# Designing a minibinder against a DUF1834 family protein

A tyrosine sits on a strand of our target, a DUF1834 family protein from Bacteroidia, sharing its surface with an isoleucine, a histidine and several acidic side chains. We followed a helical minibinder of 81 residues as mutations were tried against this site. Every structure and binding effect here was predicted by computation, and none was measured.

The target sequence: MKVIYSALIARLKEKVPSLKWIDWDTAQLETQAERPAVRFPCALISIGITSARDIVETSQYCEANISIRLAFDPMERTNSEAPPEAREQALQPYDVIADTYAALQGFETPHFHALSRTSQAKENNRLGLFVYRITFKTDFEDDTAEE

The starting binder: SPEIAELARRNPSFRRFMDMLRLLSRRPGRSARATRRLLQRIEAAGSSEEARREIRAFLRENPESPDARVIRKLLRKQWGD

At the start, binder helix 2 lay against the target's R53, I55 and Y61, while helix 5 met I55 and the acidic E141, D143 and E146. Each mutation was made in the binder and judged against the template, meaning the leading design at that moment.

## 1. L23I

With L23I, in helix 2, predicted binding was essentially unchanged. Isoleucine rested against the target's R53 and Y61 just as leucine had, suggesting that either greasy shape would serve. We kept the starting template.

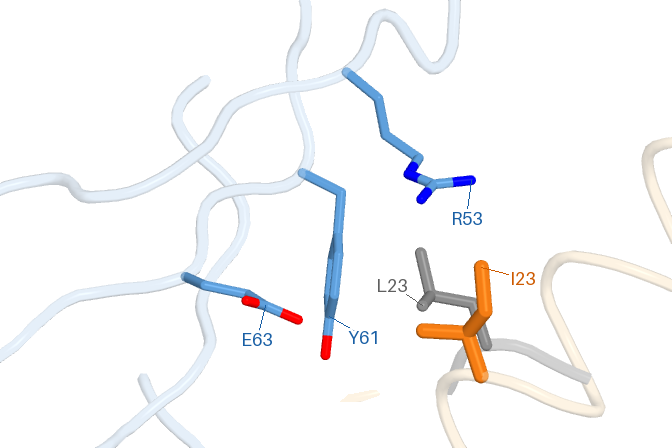
L23I with target residues R53, Y61 and E63, showing the old side chain in gray, the new one in orange and the target's residues in blue. Only one of the repeated predictions is pictured each time, with dashes for its possible hydrogen bonds; the discussion ignores those that don't recur across predictions.

## 2. L24R

L24R, also in helix 2, outperformed the template in silico. Leucine had touched only the target's Y61. Arginine kept that contact, reached H113 and formed a salt bridge with E141, although binder R27 lost its bridge to target E63. Arginine probably suited this spot because its long stem can lie along an aromatic ring while its charged tip meets an acid. The mutation entered the template.

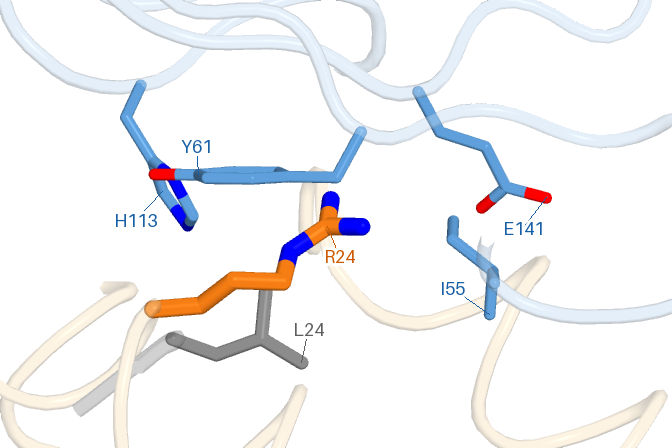
L24R with target residues I55, Y61, H113 and E141.

## 3. F17Y

Predicted affinity held steady with F17Y. Both rings leaned from helix 2 onto the target's I55 and V56, and the added hydroxyl found no partner there. Binder R24 switched its salt bridge from target E141 to D139. The template retained phenylalanine.

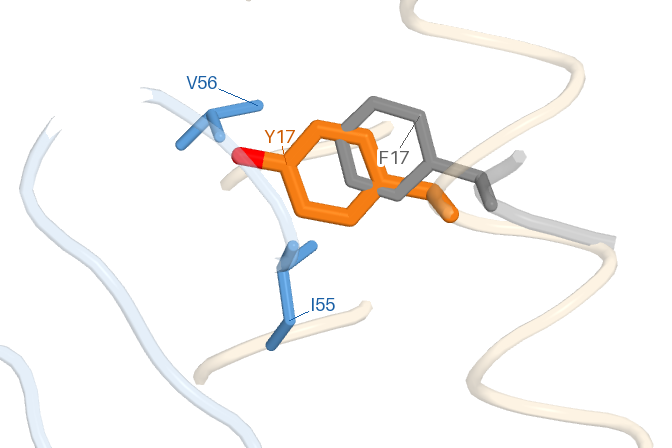
F17Y beside target residues I55 and V56.

## 4. P28V

P28V made predicted binding far weaker. This proline, in the loop after helix 2, had only grazed the target's A114 and S116, yet the valine variant could not be placed reliably on the target. Such marginal contacts hardly explain the loss. Proline restricts the backbone, so it may have been holding the loop in shape, and it stayed.

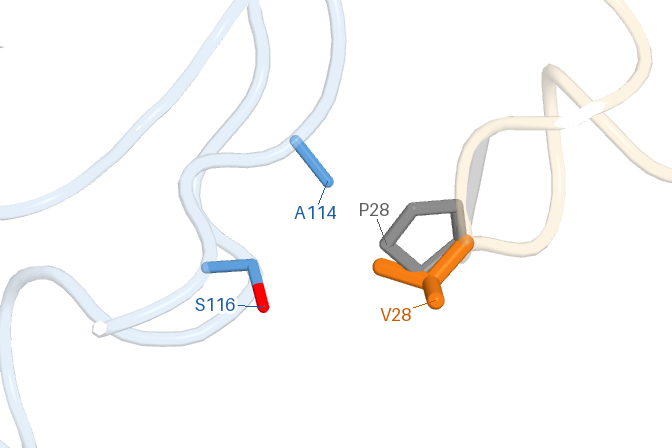
P28V near target residues A114 and S116.

## 5. M20V

M20V performed on a par with the template in silico. From helix 2, methionine had touched the target's R53 and Y61, whereas the shorter valine touched I55 and Y61. One nonpolar fit apparently substituted for another, and the template did not change.

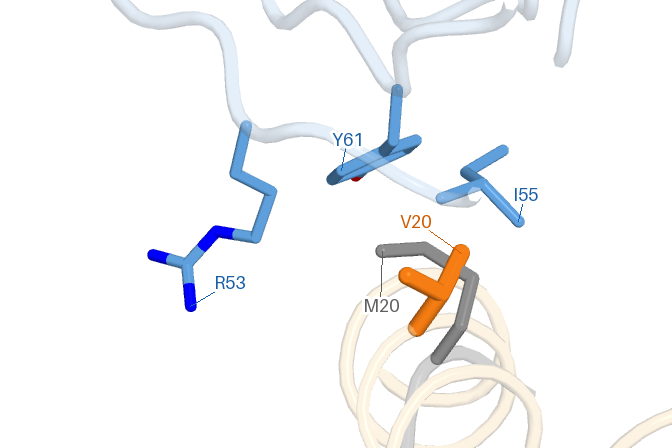
M20V with target residues R53, I55 and Y61.

## 6. D67S

Predicted affinity was far higher with D67S, in helix 5. Aspartate had hydrogen-bonded to the target's H113, and serine did so while also bonding to E141. Binder M20 came into contact with E141 too. A plausible reading is that aspartate had put a negative charge uncomfortably near an acidic patch, whereas a small neutral hydroxyl could donate a hydrogen bond to it. S67 joined R24 in the template.

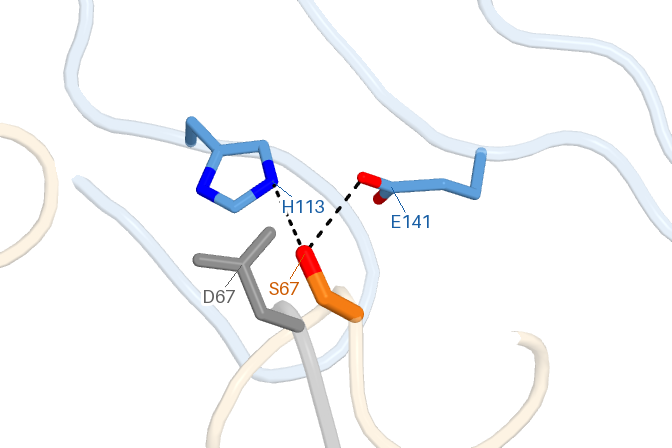
D67S with target residues H113 and E141.

## 7. V70N

V70N underperformed badly in silico. Valine, in helix 5, had nestled against the target's I55 and E141. Asparagine kept both contacts and added hydrogen bonds to S59, E141 and D143, while binder S13 and K77 lost touch with target V56. In this template, the new bonds may not have repaid the cost of stripping water from polar groups, though the contacts alone do not settle it. Valine remained.

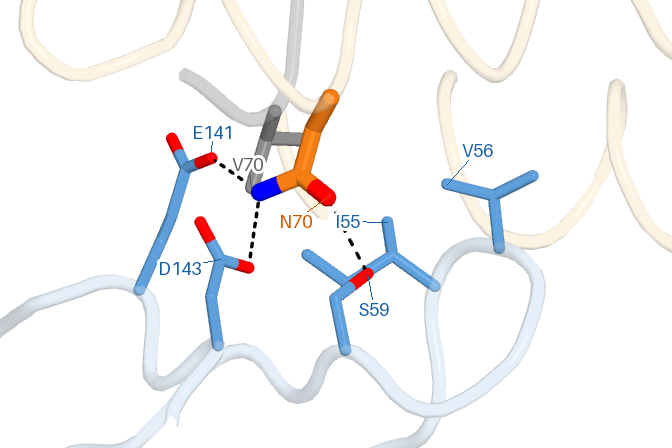
V70N among target residues I55, V56, S59, E141 and D143.

## 8. L23V

L23V left predicted affinity about where it was. The smaller side chain gave up leucine's contact with the target's R53 but still reached Y61. Together with L23I, this suggested a forgiving position where touching R53 mattered little. The template kept leucine.

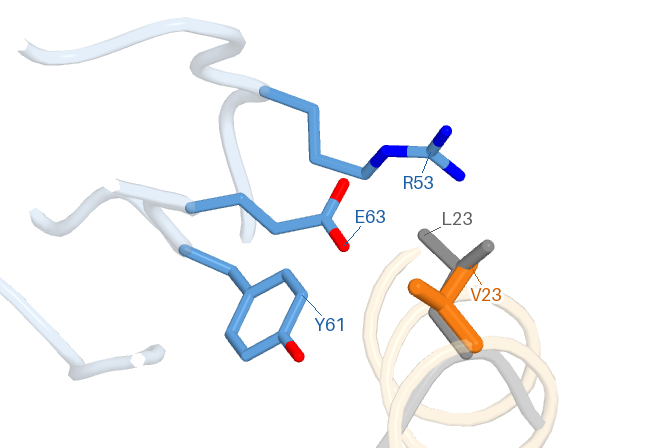
L23V with target residues R53, Y61 and E63.

## 9. M20Y

Predicted binding became stronger with M20Y. In this template, methionine lay against the target's I55, Y61 and E141. Tyrosine preserved those contacts and hydrogen-bonded to E141, while binder R27 gained a hydrogen bond to target S116. Valine had offered no advantage here, so the benefit probably came from pairing a broad ring for the nonpolar surface with a hydroxyl for the acid. Y20 was carried forward with R24 and S67.

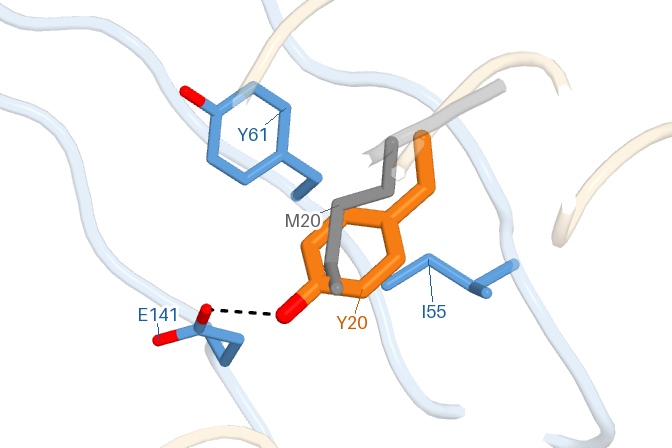
M20Y with target residues I55, Y61 and E141.

## 10. K77R

K77R, in helix 5, made no appreciable difference to predicted binding. Lysine and arginine both touched the target's V56 and neither formed a salt bridge, so a different charged tip seemingly had little to offer. Lysine stayed in the template.

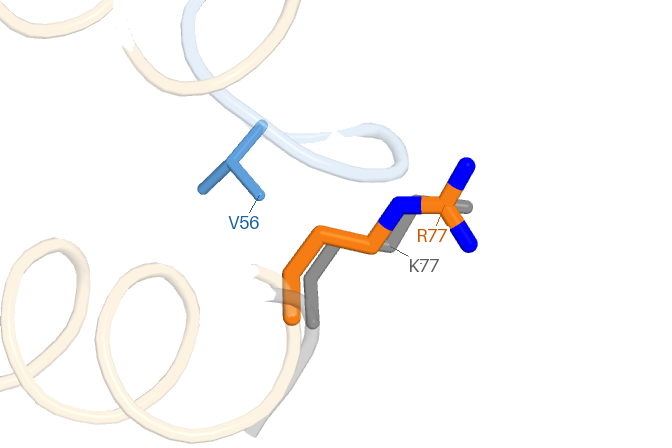
K77R beside target residue V56.

## 11. V70W

With V70W, predicted affinity was much lower. Tryptophan extended beyond valine's partners, the target's I55 and E141, to S59 and D143. Meanwhile, binder F17 came away from target I55, K73 lost its hydrogen bond to target S59, and R76 lost its salt bridge to target E57. The bulky ring probably crowded its neighbours out of position, and it was not adopted.

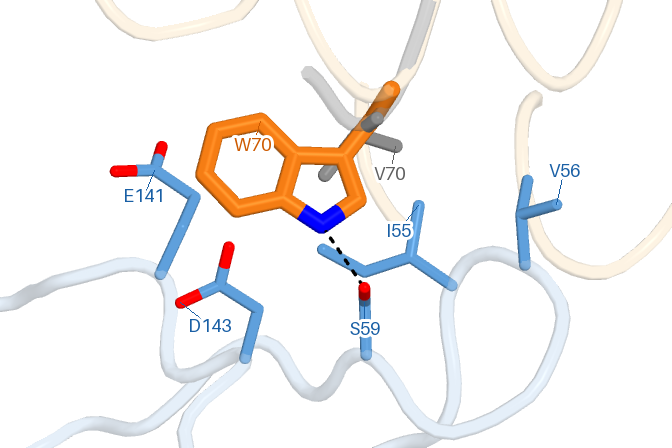
V70W among target residues I55, V56, S59, E141 and D143.

## 12. R16N

R16N, in helix 2, roughly matched the template in silico. Arginine had touched the target's D54 and I55 and hydrogen-bonded to the I55 backbone. Asparagine only touched I55, implying that the other interactions contributed little. The template was left as it was.

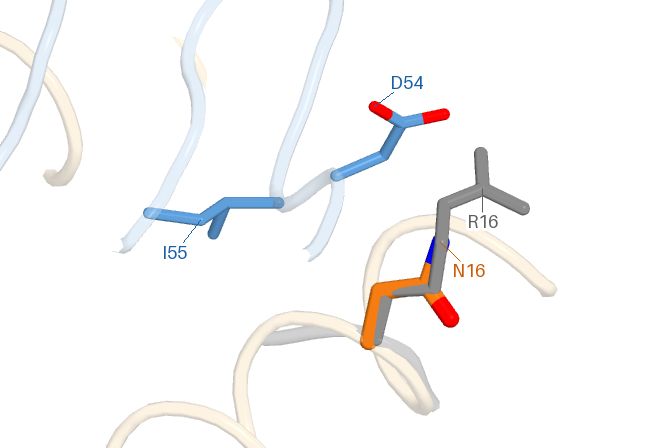
R16N with target residues D54 and I55.

## 13. V70N

V70N, now made in the template carrying Y20, left predicted binding about the same. Asparagine kept valine's contact with the target's I55, lost the one with E141 and hydrogen-bonded only to S59. Unlike in trial 7, it did not engage the acids, perhaps because binder Y20 now bonded to E141. That explanation is tentative, but the same mutation clearly fared differently in different surroundings. We continued with valine.

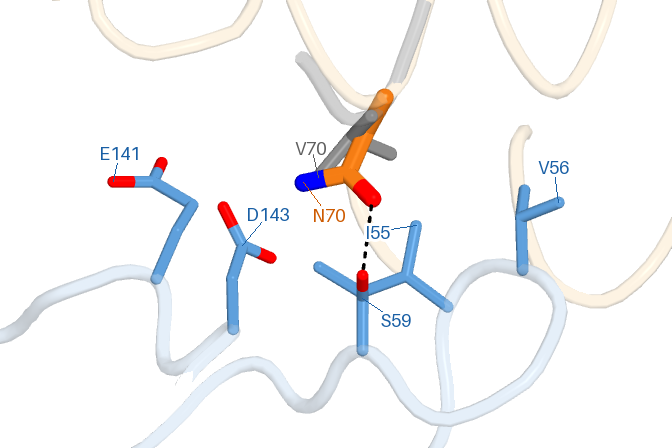
V70N in the Y20 template, with target residues I55, V56, S59, E141 and D143.

## 14. R24M

R24M gave much weaker predicted binding. Methionine still lay against the target's Y61 and H113, but lacked arginine's hydrogen bond to H113 and its salt bridge, which in this template went to D139. As with the original leucine, nonpolar contact alone appeared to fall short, so arginine was retained.

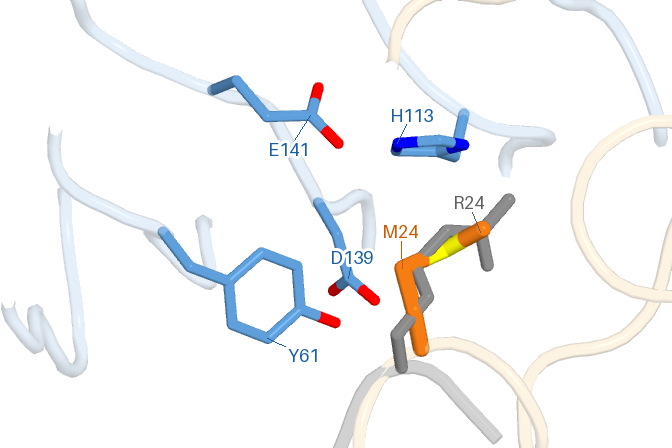
R24M with target residues Y61, H113, D139 and E141.

## 15. P28A

P28A lowered predicted affinity. Proline had just brushed the target's S116, and alanine made no lasting contact. More tellingly, neighbouring binder R27 lost its hydrogen bonds to target S116 and the backbones of A114 and K137, although it gained a salt bridge to E63. As with valine, the result fitted the idea that proline shaped the loop, thereby positioning R27. The template kept it.

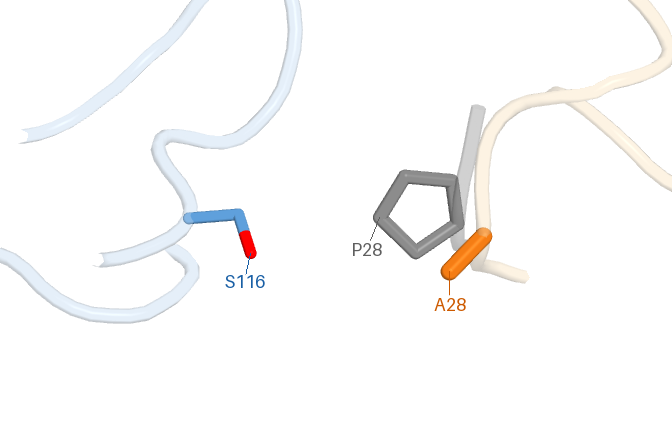
P28A near target residue S116.

## 16. R24N

R24N underperformed the template by a wide margin in silico. Asparagine hydrogen-bonded to the target's Y61 and H113, but lost arginine's snug contact with those rings and its salt bridge to D139. Binder R16 and F17 also slipped off target I55. Polarity without length or charge seemed insufficient, and arginine remained.

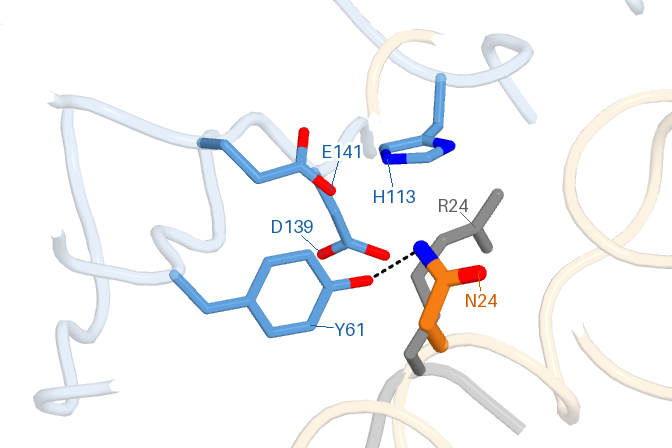
R24N with target residues Y61, H113, D139 and E141.

## The resulting design

The best design overall was the template from trial 9, carrying M20Y/L24R/D67S. Its predicted binding was far stronger than that of the starting binder, and its interface was modelled with confidence.

Its sequence: SPEIAELARRNPSFRRFMDYLRLRSRRPGRSARATRRLLQRIEAAGSSEEARREIRAFLRENPESPSARVIRKLLRKQWGD

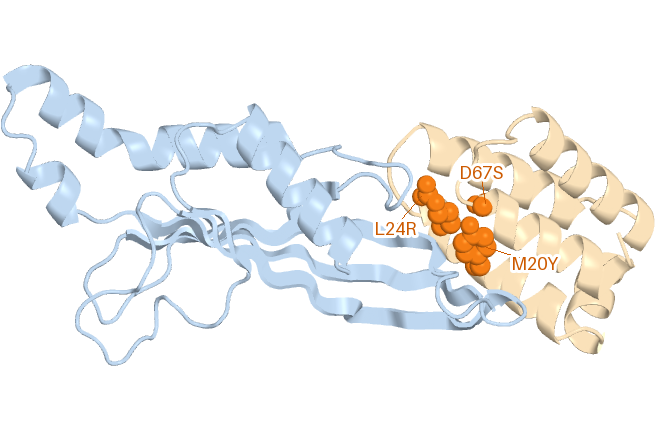
The whole final complex, with the target in pale blue, the binder in pale orange and the side chains that differ from the start as orange spheres.

## What this target wants

The predictions favored a binder that covered the target's I55 and Y61 while offering hydrogen bond donors and positive charge to the acids alongside. Binder positions 20 and 24 did both jobs, with tyrosine at 20 reaching target E141 and arginine at 24 spanning target Y61, H113 and D139. At binder position 67, small neutral serine was much preferred to aspartate, although its bond to target E141 was not evident in the final model.

The models also favored proline at binder position 28, probably to support R27, and compact valine at 70. Binder K73 and R76 supplied further salt bridges but were never varied, while positions 16, 17, 23 and 77 tolerated the substitutions tried.

The things to avoid, by these predictions, were an uncharged side chain at binder position 24, an acid at 67, replacement of P28, and a bulky ring at 70, where asparagine was at best neutral. Extra contacts alone were no guarantee of stronger predicted binding.